Designing a minibinder against a Knr4/Smi1-like protein

The chemical problem here is how to hold on to a surface made mostly of loops and rich in negative charge. Aspartates and glutamates lie among small polar residues and a few aromatic rings, all of them already in contact with water, and a binder has to offer them something better. Our target is a Knr4/Smi1-like domain-containing protein from Bacteroidota, possibly just one domain of it. Every structure and binding effect we will discuss is predicted from modelled interfaces, and none is measured.

Here is the target: MIDITEFKENLGLAEIPVELEKLIYFQNNISSYENYSQGFGVTIDDKLGLKSWSEDKNFLARLFPIAQANGSGSFYTIWNDGTDKALNQMPIVVFGDEDGVHIVAENILQLLHLLTYDTEISIEFDTVYFYRDEDDYEESEDLHEYLKWMAGDYHLSQIEEPDELIKTAQDKYKEPFEQWFGQYFGY

And here is the starting binder, 89 residues long: MSKEERRKIKRRKRRLKHMVEKFEEYVEENKESDSELVNEFRELLEVLRETYDEVKDLSLEEFAEKLDDESRKSLVKNYVDLMRRKMKQ

This is the structural model for those sequences.
Amino acid sequence: MIDITEFKENLGLAEIPVELEKLIYFQNNISSYENYSQGFGVTIDDKLGLKSWSEDKNFLARLFPIAQANGSGSFYTIWNDGTDKALNQMPIVVFGDEDGVHIVAENILQLLHLLTYDTEISIEFDTVYFYRDEDDYEESEDLHEYLKWMAGDYHLSQIEEPDELIKTAQDKYKEPFEQWFGQYFGY
Amino acid sequence: MSKEERRKIKRRKRRLKHMVEKFEEYVEENKESDSELVNEFRELLEVLRETYDEVKDLSLEEFAEKLDDESRKSLVKNYVDLMRRKMKQ
Repeated sequence: MIDITEFKENLGLAEIPVELEKLIYFQNNISSYENYSQGFGVTIDDKLGLKSWSEDKNFLARLFPIAQANGSGSFYTIWNDGTDKALNQMPIVVFGDEDGVHIVAENILQLLHLLTYDTEISIEFDTVYFYRDEDDYEESEDLHEYLKWMAGDYHLSQIEEPDELIKTAQDKYKEPFEQWFGQYFGY
Repeated sequence: MSKEERRKIKRRKRRLKHMVEKFEEYVEENKESDSELVNEFRELLEVLRETYDEVKDLSLEEFAEKLDDESRKSLVKNYVDLMRRKMKQ
């Protein structure tokens, strides 16, 4: 059960996107952690994942970790790219548990759309993608409740080409993200 | 083993295969080079191929026993280090 007040405090935010408030409500009251999209759930992590990458205050101040991306410790975060925009319009980055940091969505709503694919995101050093072994796939228990919510509130159907959504977000944000991120890691 | 652990092992096996394929591509593209970096790729590629060949046809349980977590992390780290050096050239 995610406490929204605690969630905001851990991010240092007075307010969070309405899309994220509704997702927390959905996870708490309609479904549960990892039960509506494979390997995914909203988390409160005290920025511990980010701190293992860098403890620089300027690095940490631009990143807002919101969710587990897979069962191995990879996580999604909102990235403030330094432009003047609302929090719900800021891009989403995934941090891989064994290196690999990638833009995956242009905003929180696009992340919610990716979740309709119901498959753990695959993260490698130089690429990020979705792979589903159809012979071994079983739908998450609450996938259809999640799809009903997406259709009702956002008029979104189950995504057909999740990797194309990622590519579009990367076409827009990959270069500025790498320029910013590279300041801390010296590539 | 649990459903979650099976997925994790499948991802690790797929990653190892992709590491081999990525290095094979780079070494072939640079087959005429004798630079230090390309030679380091050739050396690690031989280790990656040998490792993958030993485990590729194993069951998921046998894979997890044969390629322990520390050995696997070491291979991934060595792969990432060389890929970073390639990007800087």

The binder meets the target with two helices. Helix 1 presents a largely basic face, running from K3 to K22. Helix 4 reaches the target's E98, D99, F125 and Y187 with a mixture of charged and nonpolar side chains. A script chooses the replacements, and each mutant is built on, and compared with, the current lead, meaning the best design so far. We begin with the starting binder in that role.

Mutant 1. The complex formed by the target and the binder bearing R11->F is likely far looser than with the current lead. R11, on helix 1, hydrogen-bonds to the target's S72 and forms a salt bridge with its E120. Phenylalanine can do neither, and the mutant cannot be placed reliably on the target. Presumably a nonpolar ring is a poor partner for this polar spot.

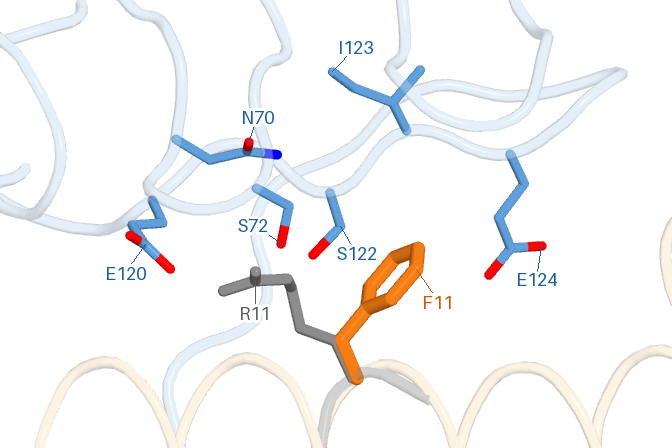
R11->F is laid onto the lead's pose near target N70, S72, E120 and S122, with the old side chain gray, the new one orange and target residues blue. The close-ups each come from a single predicted structure, whose polar contacts are dashed; the text goes by what most predictions agree on, which may be fewer bonds.

Mutant 2. If I had to sum up the prediction for K3->N in a word, it would be worse, and by a wide margin. K3, at the start of helix 1, pairs with the target's E138. Asparagine is polar but shorter and uncharged, and the model no longer settles on a binding position. I infer that this contact needs charge, reach or both.

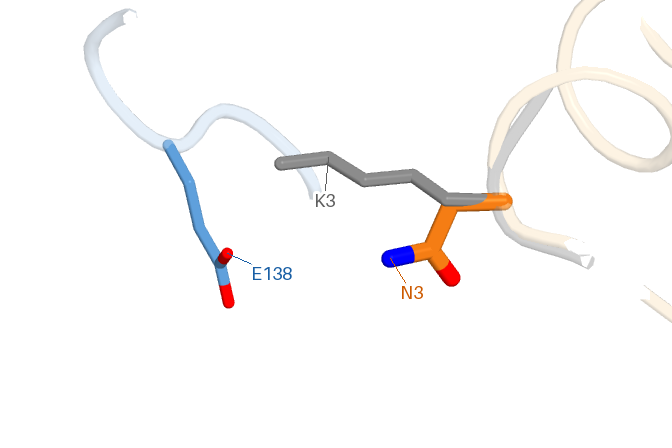
K3->N is laid onto the lead's pose beside target E138.

Mutant 3. Once we consider R14->V, binding is expected to fall sharply relative to the current lead. In the middle of helix 1, R14 hydrogen-bonds to the target's S122 and Y129 and lies against its Y131. Valine has no side-chain donors, little reach and less liking for a helix. Any of these could matter, but no trustworthy complex emerges to tell us which.

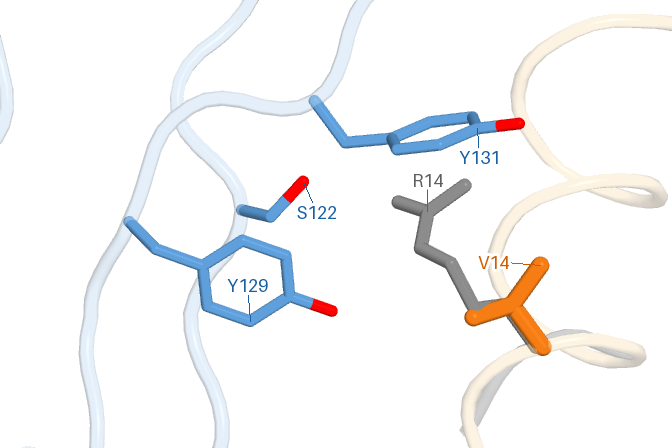
R14->V is laid onto the lead's pose with target S122, Y129 and Y131.

Mutant 4. Adding R11->H/K22->A to the binder should make binding much weaker. These helix 1 replacements take away the arginine that serves the target's S72 and E120 and the lysine that pairs with its D126. Histidine is shorter than arginine and mostly neutral, and alanine cannot form a salt bridge. The mutant's placement is uncertain, and we cannot divide the damage between the replacements.

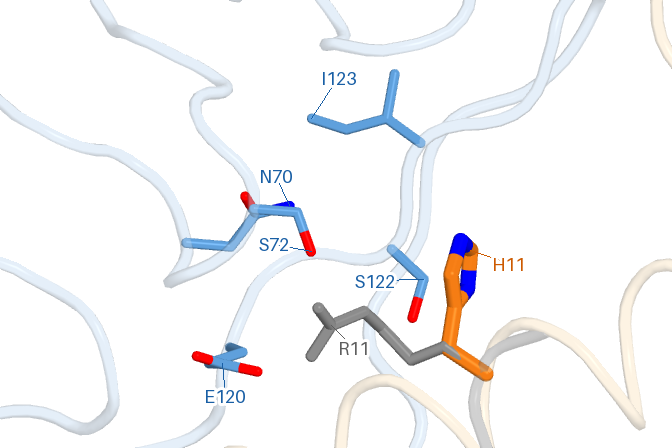
R11->H is laid onto the lead's pose among target N70, S72, E120 and S122.

Mutant 5. With K10->G/R84->K, the binder is predicted to grip the target better. On helix 1, K10 gives up its salt bridging to the target's D133 and D136, and glycine makes no lasting contact. On helix 4, position 84 loses its bridge to target D99, but the lysine stays against F125 and also meets Y187. Elsewhere, binder R11, R15 and M87 gain packing on target S122, E124 and Y187, respectively. Perhaps the helices settle more snugly, though neither replacement can claim the credit alone. We carry both forward in the current lead.

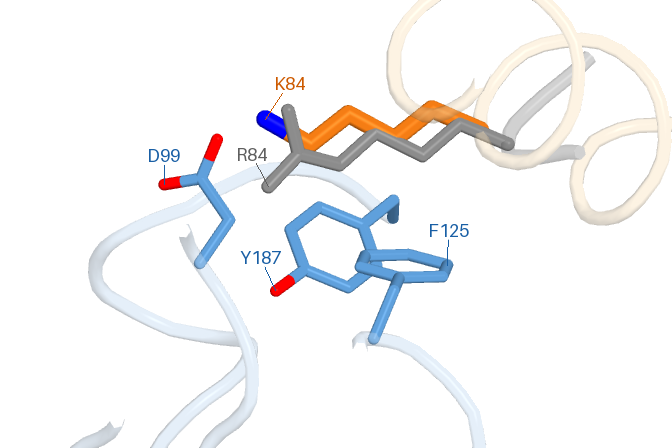
R84->K is shown with target D99, F125 and Y187.

Mutant 6. The predicted affinity class for R72->W/V80->A is severely compromised. On the binder's helix 4, R72 forms a salt bridge with target E98, while V80 rests on target D99 and F125. Tryptophan exchanges the charge for a bulky ring, and alanine shrinks the packing surface. Either could explain why the model finds no convincing way to dock this mutant.

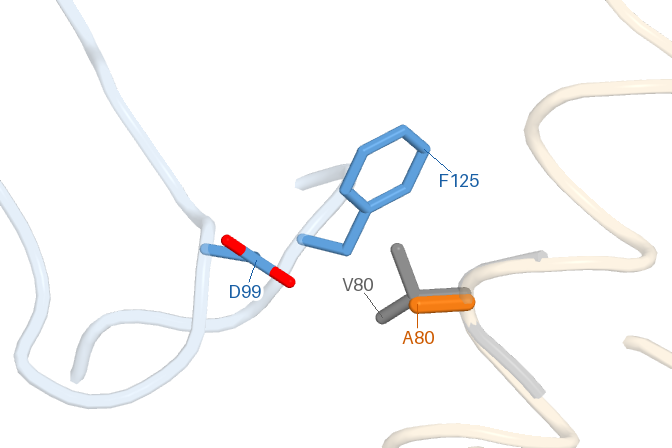
V80->A is laid onto the lead's pose beside target D99 and F125.

Mutant 7. The complex formed with the binder bearing K8->A is likely tighter than with the current lead. K8, on helix 1, only grazes the target's G71 and S72, and alanine still brushes S72. Meanwhile, binder K88 loses its packing on target Y187, so the contacts do not explain the gain. Alanine may steady the helix or ease repulsion among its many positive charges, but that is conjecture. A8 joins the current lead.

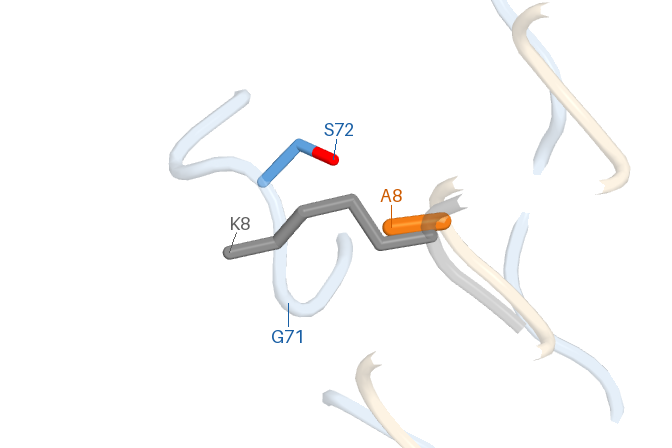
K8->A is shown next to target G71 and S72.

Mutant 8. In a word, the forecast for R11->A is worse, and greatly so. In the current lead, R11 packs against target N70, E120 and S122, in addition to its hydrogen bond to S72 and its bridge to E120. Alanine keeps none of this. Binder R7 also loses packing on target E120, and binder Y79 loses its hydrogen bond to target D126. New contacts, from binder V76 to target E98 and binder K84 to target D99, apparently fail to compensate. Since small and bulky substitutes both fare badly, arginine's combination of length, charge and hydrogen bonding seems to be what counts.

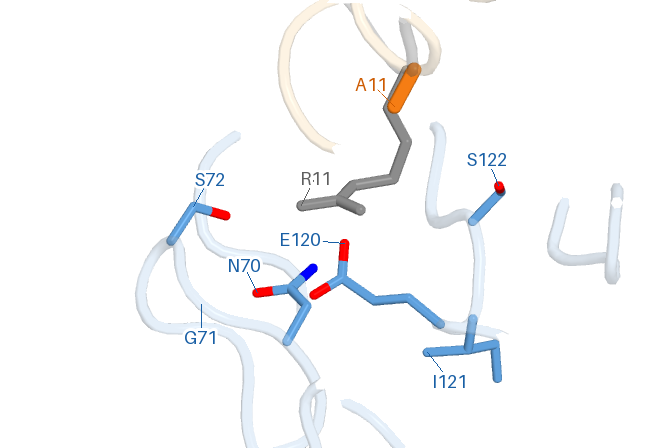
R11->A is shown among target N70, S72, E120 and S122.

Mutant 9. Once Y79->R is in place, binding is expected to drop far below that of the current lead. Y79, on helix 4, hydrogen-bonds to the target's D126. Arginine might seem a natural partner for an aspartate, yet the mutant has no dependable modelled position. One possibility is that another long, positive side chain is hard to accommodate here, since binder K22 already pairs with that aspartate.

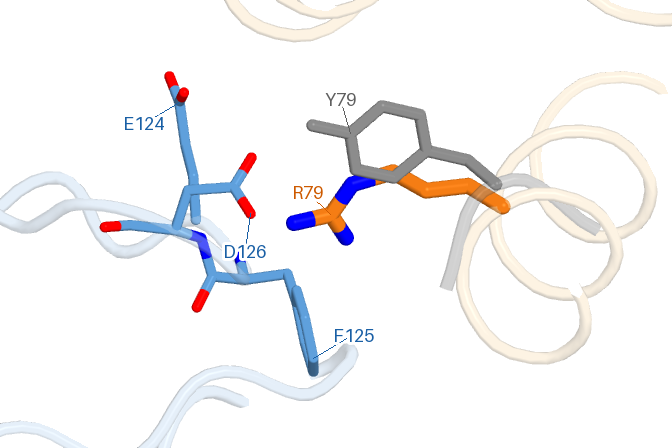
Y79->R is laid onto the lead's pose near target E124, F125 and D126.

Mutant 10. Adding M87->W should make binding weaker. M87, near the end of helix 4, lies against the target's F125 and Y187. Tryptophan keeps F125 but loses Y187, while binder R15 picks up packing on target E98. A flexible methionine can probably adapt to both aromatic rings in a way that a large, rigid indole cannot.

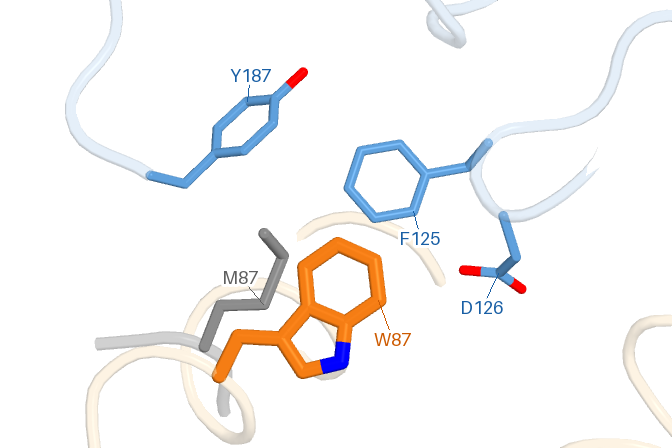
M87->W is shown with target F125, D126 and Y187.

Mutant 11. With R7->V, the binder is predicted to grip the target far worse. R7, one helical turn before R11, hydrogen-bonds to target Q38, forms a salt bridge with E120 and packs against both. Valine lacks the length and the polar tip for that job, and the model cannot say with confidence where the binder sits. The target's E120 region appears to want both of these arginines.

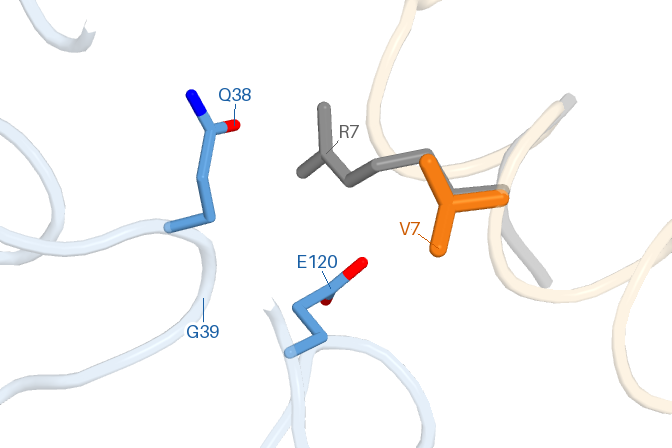
R7->V is laid onto the lead's pose beside target Q38, G39 and E120.

Mutant 12. For K3->F/V80->K, the predicted affinity class is badly compromised. On helix 1, phenylalanine removes the charge that pairs with target E138. On helix 4, lysine puts a long, charged chain where valine fits against target D99 and F125. No reliable complex results. The loss of K3 could be enough, given mutant 2, but this pair does not separate the effects.

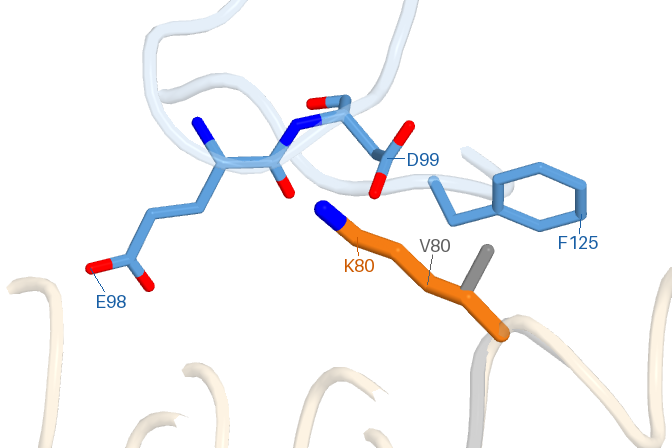
V80->K is laid onto the lead's pose near target E98, D99 and F125.

Mutant 13. The complex formed with the binder bearing V80->R is likely much looser than with the current lead. Now position 80 changes alone. Although the target's E98 and D99 are close by, replacing the valine that packs on D99 and F125 leaves the binding arrangement in doubt. I read this as a place for a compact nonpolar side chain. That also fits the alanine and lysine results, though each came with a second replacement.

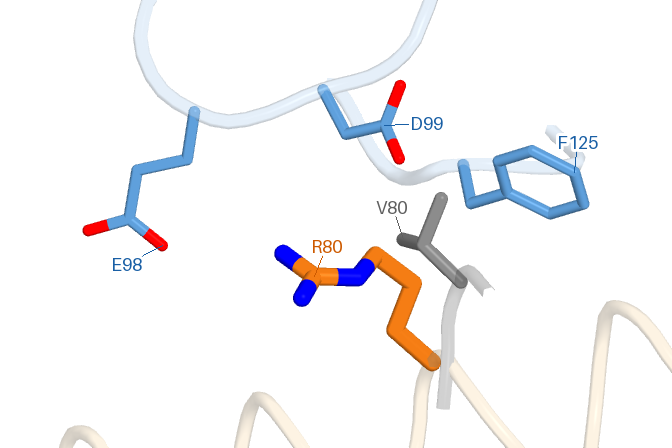
V80->R is shown with target E98, D99 and F125.

Mutant 14. My one-word summary of the prediction for Y79->A is neutral. The hydrogen bond to target D126 disappears, and alanine has no persistent contact. Binder R15 gains a bridge to target D97 and packing on E98, and binder M19 meets target F125. In exchange, binder R11, R14 and K84 lose contacts with target S122, Y129 and F125, respectively. The tyrosine therefore looks dispensable, which suggests that mutant 9 suffers from what arginine brings to the position. The current lead keeps Y79.

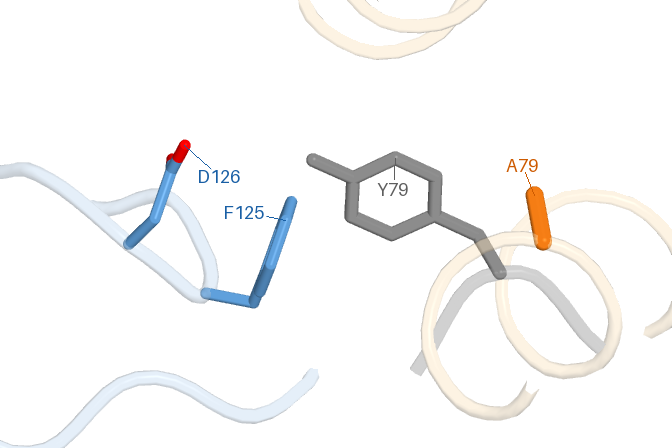
Y79->A is shown next to target F125 and D126.

Mutant 15. With K88->Q taken into account, binding is expected to stay level with the current lead. At the tip of helix 4, lysine only skims the target's G186, and glutamine makes similarly light contact with G186 and Y187. Charge seems to matter little at this edge of the interface, and we keep K88.

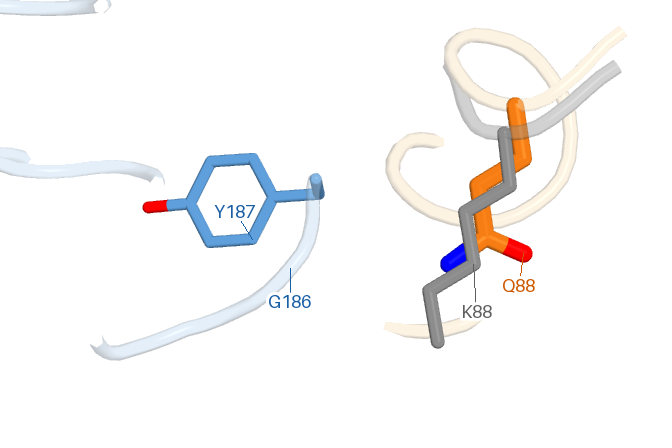
K88->Q is shown beside target G186 and Y187.

Mutant 16. Adding R15->Y should make binding tighter. R15, on helix 1, forms a salt bridge with target E98, hydrogen-bonds to the backbone of I123 and packs on E124. Tyrosine gives up the bridge, stays against E124 and bonds to the backbone of F125 instead of I123. On helix 4, V76 gains packing on target E98, and M83 on target D126. The ring plausibly supplies a firm packing surface while its hydroxyl satisfies the backbone, allowing helix 4 to sit closer. Y15 goes into the current lead.

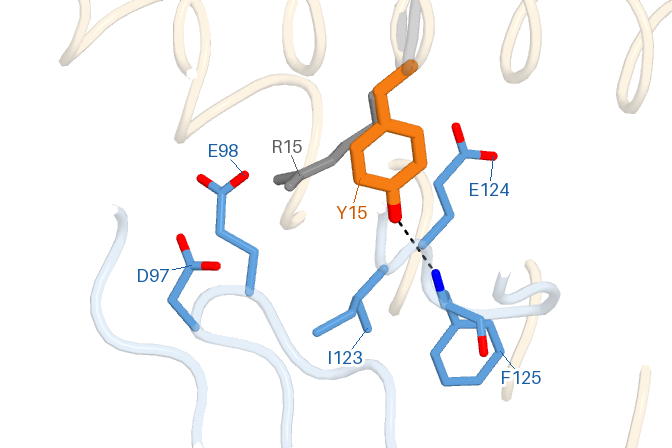
R15->Y is shown with target E98, I123, E124 and F125.

Mutant 17. With K84->R, the binder is predicted to grip the target about the same. Restoring the original arginine on helix 4 keeps the packing on target F125, loses that on Y187 and does not bring back the bridge to D99. Either long, basic residue seems acceptable. This hints that K10->G matters more in mutant 5, although the surrounding sequence now differs. K84 stays.

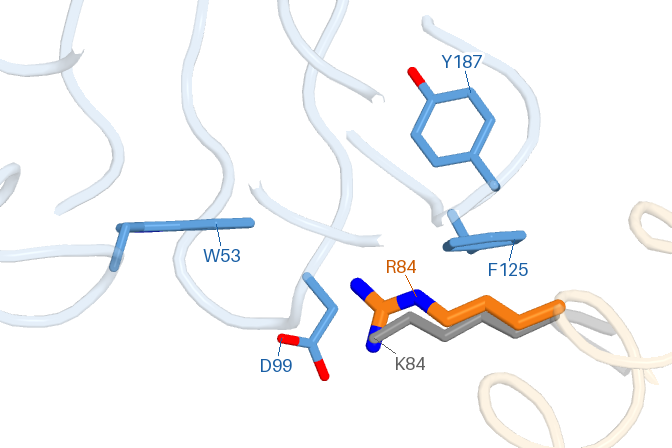
K84->R is shown with target D99, F125 and Y187.

Mutant 18. The predicted affinity class for E4->D is unaltered. E4, early in helix 1, sits close to the like charge of the target's E34. Aspartate is shorter but just as negative and remains near E34, so any repulsion probably persists. The current lead retains E4.

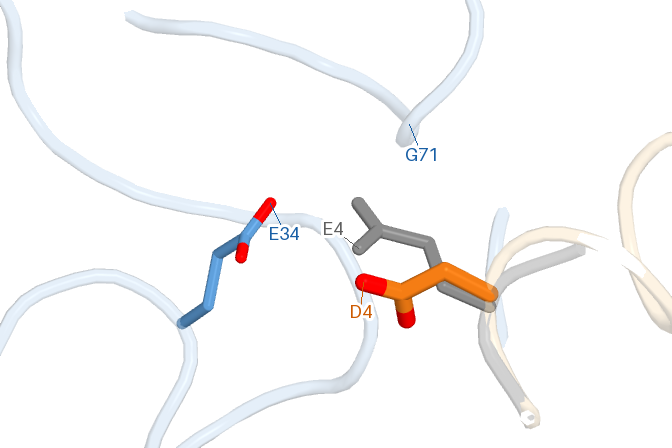
E4->D is shown near target E34 and G71.

The best design overall is mutant 16, which carries K8->A/K10->G/R15->Y/R84->K. It is predicted to bind far better than the starting design, and its interface is modelled with confidence.

Here is its sequence: MSKEERRAIGRRKRYLKHMVEKFEEYVEENKESDSELVNEFRELLEVLRETYDEVKDLSLEEFAEKLDDESRKSLVKNYVDLMKRKMKQ

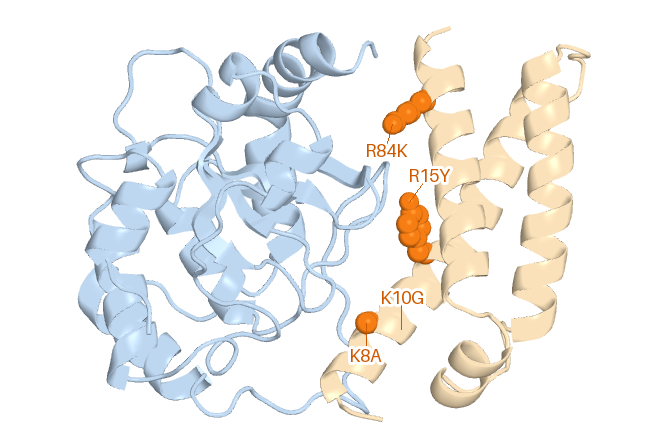
The whole final complex is shown with the target pale blue, the binder pale orange and the side chains that differ from the start as orange spheres.

So what does this target want from a binder? On helix 1, the predictions favor long, basic side chains at particular places: K3 for target E138, R7 for Q38 and E120, R11 for S72 and E120, and R14 for S122, Y129 and Y131. At position 15, they favor a tyrosine that packs on target E124 and hydrogen-bonds to the backbone of F125. Binder H18, K22 and R72 also contact the target, at E124, D126 and E98, but their individual worth is untested.

On helix 4, the predictions favor a fitted packing surface around the target's F125 and Y187, with compact valine at 80, flexible methionine at 87 and either lysine or arginine at 84. M83 contributes to that surface too, though it is never varied. There is some freedom elsewhere, with aspartate tolerated at 4, alanine at 79 and glutamine at 88.

The predictions argue against stripping the charge from positions 3, 7, 11 and 14, putting arginine at 79 or 80, and placing tryptophan at 87. Acidic as the site is, the favored design has fewer positive charges than the start, with small residues at 8 and 10. Positive charge appears to pay only where it fits the target's local shape.